User: The target is an ArpU family phage transcriptional regulator from Bacillota: MQTDLNLDIDCLKTARKVTEFLEKKLDRYLALSGKQRFDLKSPGMDGMPKAPSHGNGSESRMLNIWLAEEVVDCVGCAMRNMTKESQRILLSRYSDQMLTYNIARELSISSSTYSRKQEKALCEFADRFEFQLVKHGIHTEIEDLHVYPDEE
The starting minibinder is: SRMERLARELAEELGKEFIKFVKENPEDVVAYIKGEIPFTEFLNKILAAASDVIKEQKKNWKTKEEKKLFYRLVRERIAYLIWKLEEAVKALQ

Structure prediction before any mutation:
Amino acid sequence: MQTDLNLDIDCLKTARKVTEFLEKKLDRYLALSGKQRFDLKSPGMDGMPKAPSHGNGSESRMLNIWLAEEVVDCVGCAMRNMTKESQRILLSRYSDQMLTYNIARELSISSSTYSRKQEKALCEFADRFEFQLVKHGIHTEIEDLHVYPDEE
Amino acid sequence: SRMERLARELAEELGKEFIKFVKENPEDVVAYIKGEIPFTEFLNKILAAASDVIKEQKKNWKTKEEKKLFYRLVRERIAYLIWKLEEAVKALQ
Repeated sequence: MQTDLNLDIDCLKTARKVTEFLEKKLDRYLALSGKQRFDLKSPGMDGMPKAPSHGNGSESRMLNIWLAEEVVDCVGCAMRNMTKESQRILLSRYSDQMLTYNIARELSISSSTYSRKQEKALCEFADRFEFQLVKHGIHTEIEDLHVYPDEE
Repeated sequence: SRMERLARELAEELGKEFIKFVKENPEDVVAYIKGEIPFTEFLNKILAAASDVIKEQKKNWKTKEEKKLFYRLVRERIAYLIWKLEEAVKALQ
């Protein structure tokens, strides 16, 4: 039963914000960390916090690389620790870069059913990703992906 | 500052609600730790249990920007408490 939360998120807008992050902003972090989208499936992304490296002359660049490595780890761990269907949808779409039509066909579901399931998966990702950001201590560096209804 | 005071109050009240939830719902806690219910389901159960406190605290957060921060602080605090619960369980090994 979905629920009695007076803090319900706007799932459609949250899904759009997560989509923008996964399609656009993530590419920058992958580039800085030396990773590829297929690495998001890797068991080597264990979600364990790592301390930043410190050095003379390049501290700002090293902190940016460290942050990118932490973000990529958070994304991978978040995707792998979702419900099984959501995990399959998001890894297929954003790690394997499959077209949505082909994912829907593999799942034997209609296009409209796929859209609804993907939206649910993207909203679930926002929760799992925030947990990882808190665990890694970087949530203040990364924009919150949840969107809340306008309240007056 | 006013915002710092409100944030501390919120964190304190959510901490009390989390402890109450753990004491009153041990079966849900066990199910989560065993991996029988997913993180989002566990998070939503805690948010539901704390909903009255969250609504009362929200009254003090006035502008759109303040409410946006409020919602993030609620989720951050509960995520932190879940992490500490996980760590406490590991320490009992």
Where do they meet?

Reply: Binder helices 3 and 4 cover a target helix bearing Asp127, Arg128, Glu130, Phe131 and Val134, and reach target loops around Leu5 and His146. All structures and binding changes here come from computation, not measurement.

User: What happens on changing binder valine 74 to glutamate?

Reply: Val74, in helix 4, has no steady target contact. Predicted affinity decreases sharply, and no reliable pose emerges. A charge here may disrupt the binder's own packing.

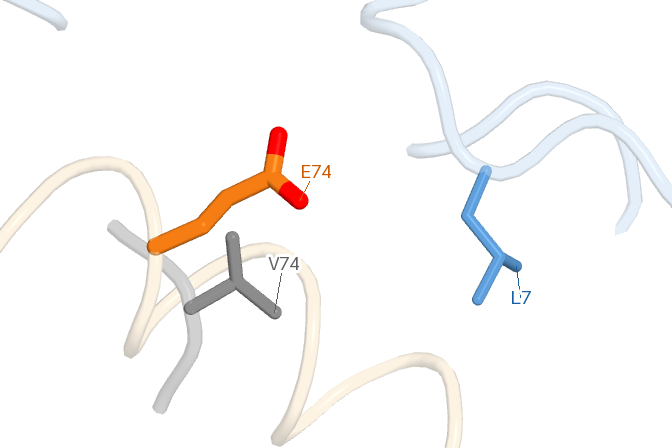
Valine 74 to glutamate near target Leu7, with the old side chain gray, the new orange and target residues blue. Dashes in these pictures mark polar contacts in a single prediction; the text follows the consensus of the predictions, so the two can differ.

User: And isoleucine 54 to tryptophan?

Reply: Ile54, in helix 3, also lacks a steady partner on the target. This candidate is far inferior by the score and cannot be placed with confidence. The bulky indole may not fit between the binder's helices.

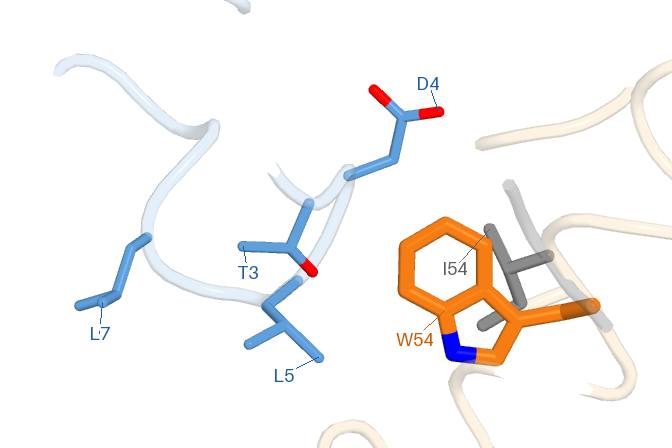
Isoleucine 54 to tryptophan near target Asp4, Leu5 and Leu7.

User: What about alanine 79 to serine?

Reply: Ala79, in helix 4, rests against target Phe131 and Val134. The predicted effect is positive, so this becomes the baseline, the design that later replacements build on. Ser79 still meets Phe131. Its small hydroxyl may suit a partly polar spot, though the contacts don't explain the gain.

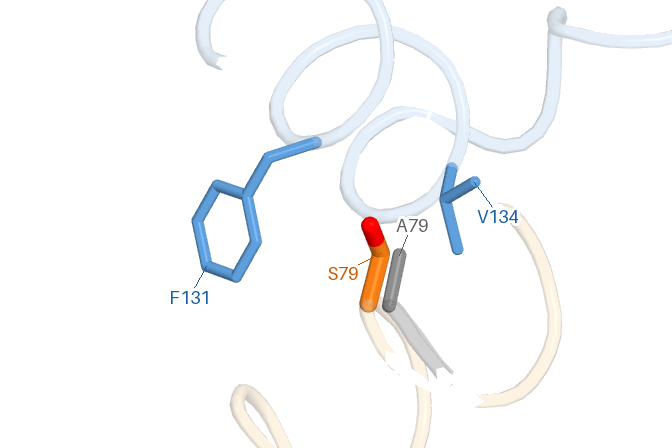
Alanine 79 to serine beside target Phe131 and Val134.

User: Phenylalanine 39 to aspartate?

Reply: Phe39, in helix 3, lies against target Asp127, Arg128 and Phe131. Predicted affinity decreases greatly, with no dependable pose. Aspartate removes the ring and probably brings a like charge near Asp127.

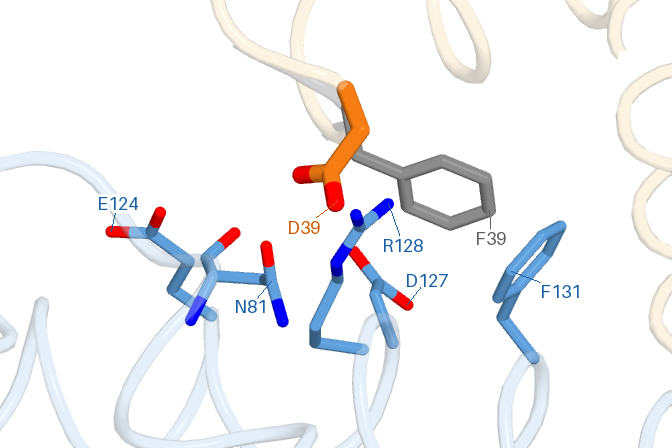
Phenylalanine 39 to aspartate, overlaid on the earlier pose, near target Asp127, Arg128 and Phe131.

User: And phenylalanine 39 to valine?

Reply: The same ring contacts are at stake. The predicted effect is strongly negative, and the binder's placement is uncertain. Valine is hydrophobic but probably too short to cover this surface.

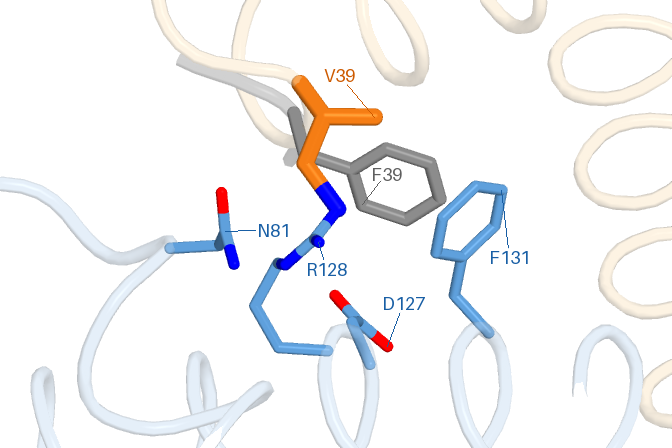
Phenylalanine 39 to valine near target Asp127, Arg128 and Phe131.

User: How does glutamate 76 to threonine fare?

Reply: Glu76, in helix 4, touches target Val134 and His139, and in the starting design sits near Glu130. Predicted affinity increases, giving a new baseline. Thr76 meets target Phe131 and Val134 in a shifted pose. Binder Tyr32 gains a hydrogen bond to target Arg128, while binder Thr40 loses one to Asp127. A short, neutral side chain plausibly suits the hydrophobic patch and avoids repelling Glu130.

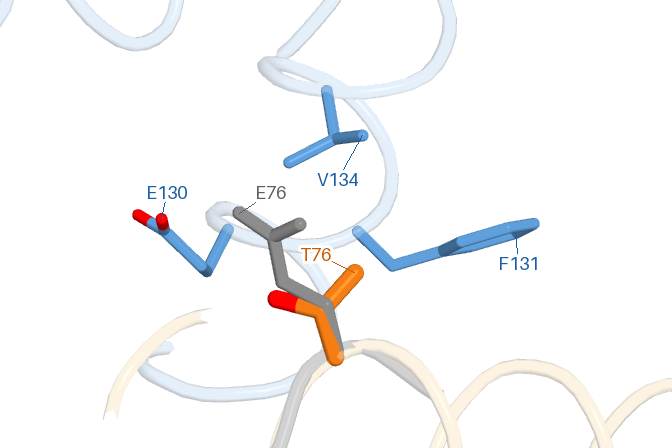
Glutamate 76 to threonine near target Glu130, Phe131 and Val134, with the old binder overlaid on the new pose.

User: Phenylalanine 39 to arginine?

Reply: Phe39 now touches target Glu124, Asp127 and Arg128. The candidate is far inferior by the score and has no trustworthy pose. Despite the nearby acids, a flexible cation apparently cannot replace the flat ring.

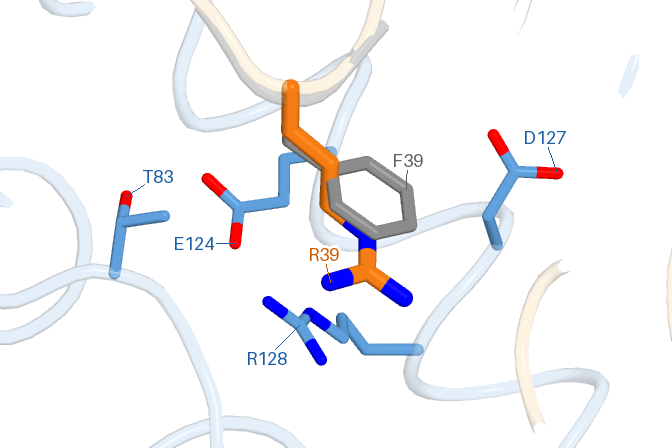
Phenylalanine 39 to arginine, overlaid on the earlier pose, near target Glu124, Asp127 and Arg128.

User: What about serine 79 to alanine?

Reply: In this baseline, Ser79 only grazes target Asp127 and Phe131. Predicted affinity decreases steeply. Ala79 just brushes Asp127, and binder Ile54 loses target Leu5. Serine is again preferred, though such light contacts don't explain the margin.

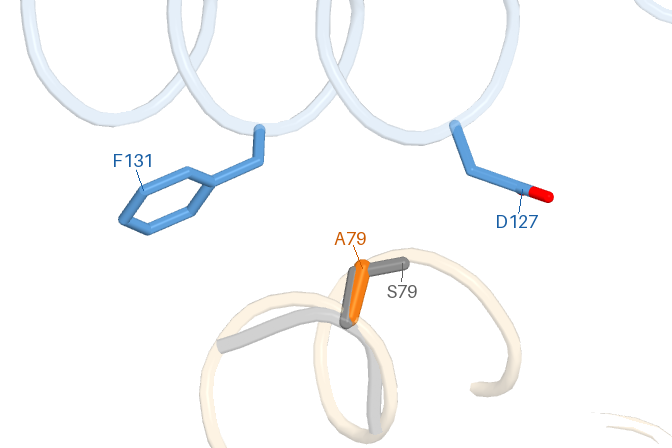
Serine 79 to alanine beside target Asp127 and Phe131.

User: Valine 74 to tyrosine?

Reply: Val74 now lightly touches target Leu7. The predicted effect is negative. Tyr74 presses against Leu7, but binder Ile54 loses target Leu5. Taken with the glutamate result, this suggests that local packing needs a compact hydrophobic residue.

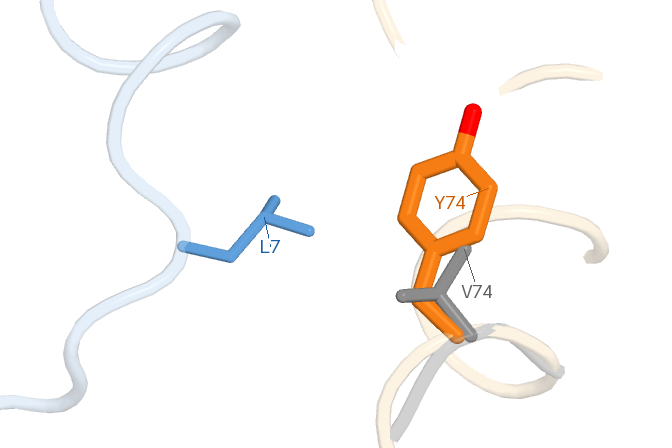
Valine 74 to tyrosine beside target Leu7.

User: Leucine 43 to histidine?

Reply: Leu43, in helix 3, sits against target Asp127. By the score, this replacement is far inferior. His43 hardly reaches Asp127, and binder Pro38 loses target Lys120, although binder Thr40 gains Cys123. The polar ring probably fills leucine's space poorly.

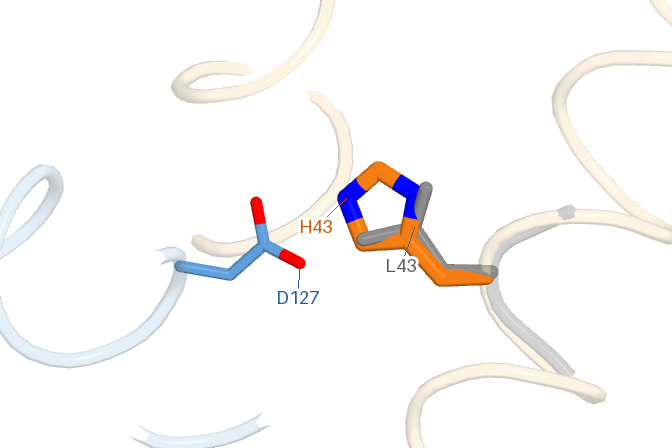
Leucine 43 to histidine beside target Asp127.

User: What about glutamate 17 to alanine together with lysine 90 to glutamate?

Reply: Neither Glu17 in helix 1 nor Lys90 in helix 4 steadily contacts the target. Predicted affinity increases, and both replacements join the baseline. The new residues also lack steady contacts, but the pose shifts. Binder Pro38 regains target Thr83, Phe39 regains Phe131, and Thr40 again hydrogen bonds to Asp127, while binder Tyr32 loses its contacts. The benefit may come indirectly through helix stability or charge, and neither replacement can be credited alone.

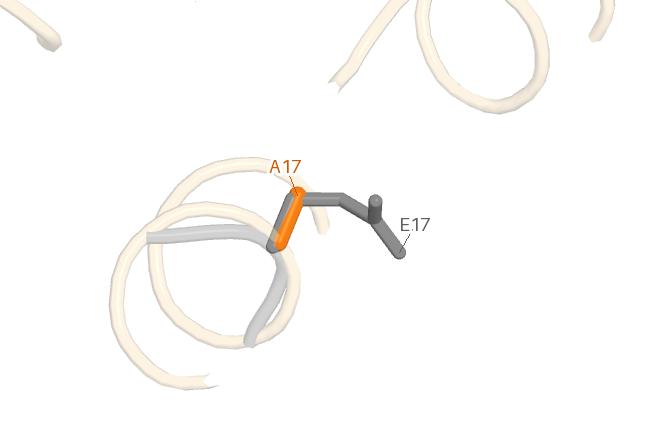
Glutamate 17 to alanine, with the old binder overlaid on the new pose and no target residue near enough to draw.

User: Lysine 55 to glutamine?

Reply: Lys55, in helix 3, skims target Asp4 and Leu5. Predicted affinity is essentially unchanged, so the baseline stays. Gln55 has no steady contact, suggesting that those touches matter little.

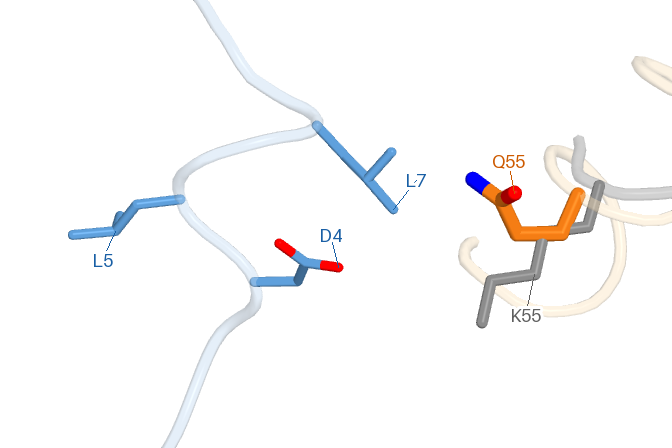
Lysine 55 to glutamine near target Asp4, Leu5 and Leu7.

User: Threonine 40 to histidine?

Reply: Thr40, in helix 3, hydrogen bonds to target Asp127. The predicted effect is strongly negative. His40 lies against target Ile9 instead, and as the pose shifts, binder Phe39 loses Phe131 and Leu43 loses Asp127. An earlier candidate improves while losing this hydrogen bond, so histidine's bulk may be part of the cost.

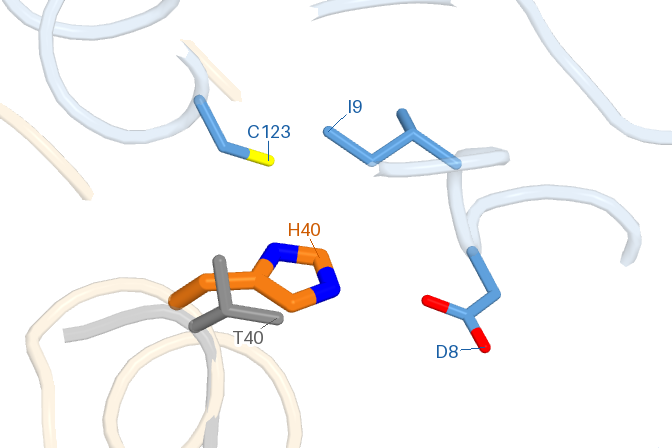
Threonine 40 to histidine near target Asp8, Ile9 and Cys123, with the old binder overlaid on the new pose.

User: How about arginine 72 to tyrosine with valine 74 to tyrosine?

Reply: Arg72, in helix 4, forms a salt bridge with target Glu130, hydrogen bonds to the backbone of His139 and Ile142, and touches Asp144. Val74 grazes target Leu7. The pair is inferior by the score. Tyr72 keeps the His139 bond and Asp144 contact but loses the salt bridge and Ile142 bond, while Tyr74 has no steady contact. Losing the charge pair may hurt, but Tyr74 alone is unfavorable on an earlier baseline, so the cost cannot be assigned.

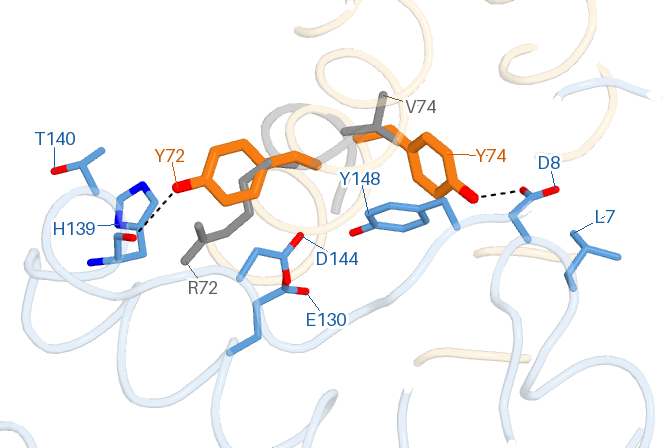
Arginine 72 to tyrosine and valine 74 to tyrosine near target Leu7, Glu130, His139 and Asp144.

User: Threonine 76 to tyrosine with glutamate 86 to tyrosine?

Reply: In helix 4, Thr76 nestles against target Glu130, Val134 and His139, while Glu86 brushes Phe131. Predicted affinity decreases sharply, and no convincing pose results. Crowding at position 76 is plausible, though either ring could be responsible.

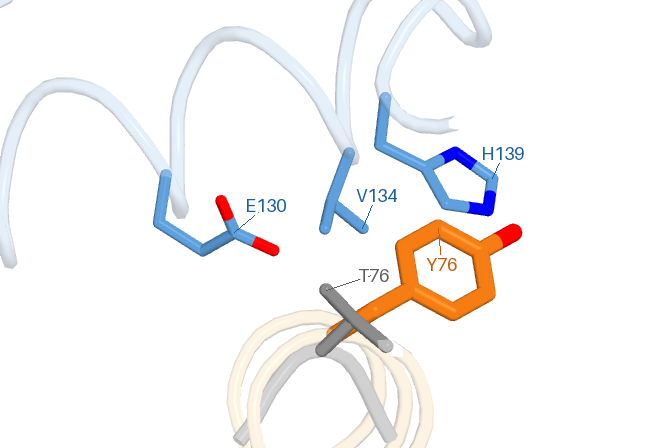
Threonine 76 to tyrosine near target Glu130, Val134 and His139.

User: Serine 51 to lysine with lysine 68 to arginine?

Reply: Ser51, in helix 3, touches target Leu5, and Lys68, in helix 4, just reaches Glu151. The predicted effect is about neutral, leaving the baseline in place. Lys51 grazes target Asp4, Arg68 has no steady contact, and binder Tyr71 loses target Asn6. These peripheral positions seem tolerant, although opposing effects could cancel.

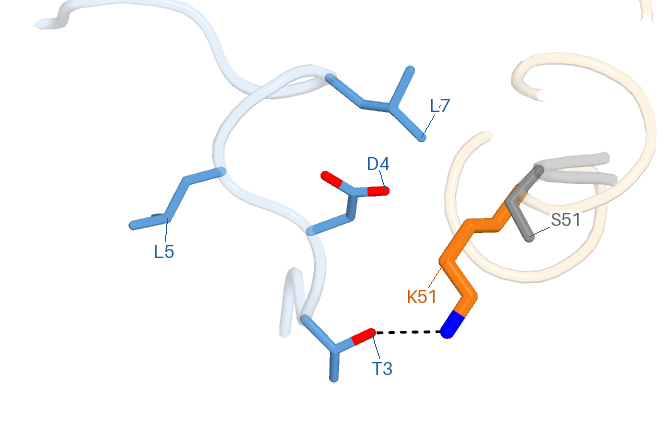
Serine 51 to lysine near target Asp4, Leu5 and Leu7.

User: Which design comes out best?

Reply: The one carrying Ala17, Thr76, Ser79 and Glu90, which is far superior to the start by the score and has a confidently modelled interface: SRMERLARELAEELGKAFIKFVKENPEDVVAYIKGEIPFTEFLNKILAAASDVIKEQKKNWKTKEEKKLFYRLVRTRISYLIWKLEEAVEALQ

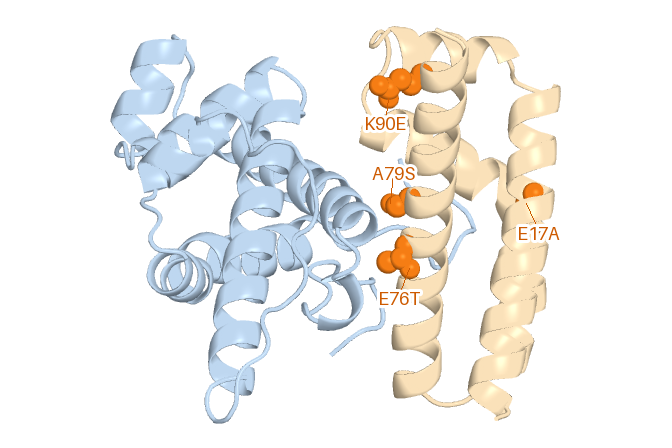
The final complex, with the target pale blue, the binder pale orange and side chains differing from the start as orange spheres.

User: What does this target want from a binder?

Reply: The predictions favor close packing around target Asp127 and Phe131, with an aromatic ring at binder position 39, a small hydrogen bond donor at 40 and an aliphatic side chain at 43. Facing target Val134, they favor small, neutral residues such as Thr76 and Ser79. The modelled interface also uses binder Arg72 and Arg75 for salt bridges to Glu130 and Asp127, and Ile82 and Trp83 to cover Phe131, though no candidate isolates their contributions.

On the binder, the predictions argue against charged or short residues at 39, histidine at 40 or 43, tryptophan at 54, glutamate or tyrosine at 74, alanine at 79, and an acid, or possibly a large ring, at 76.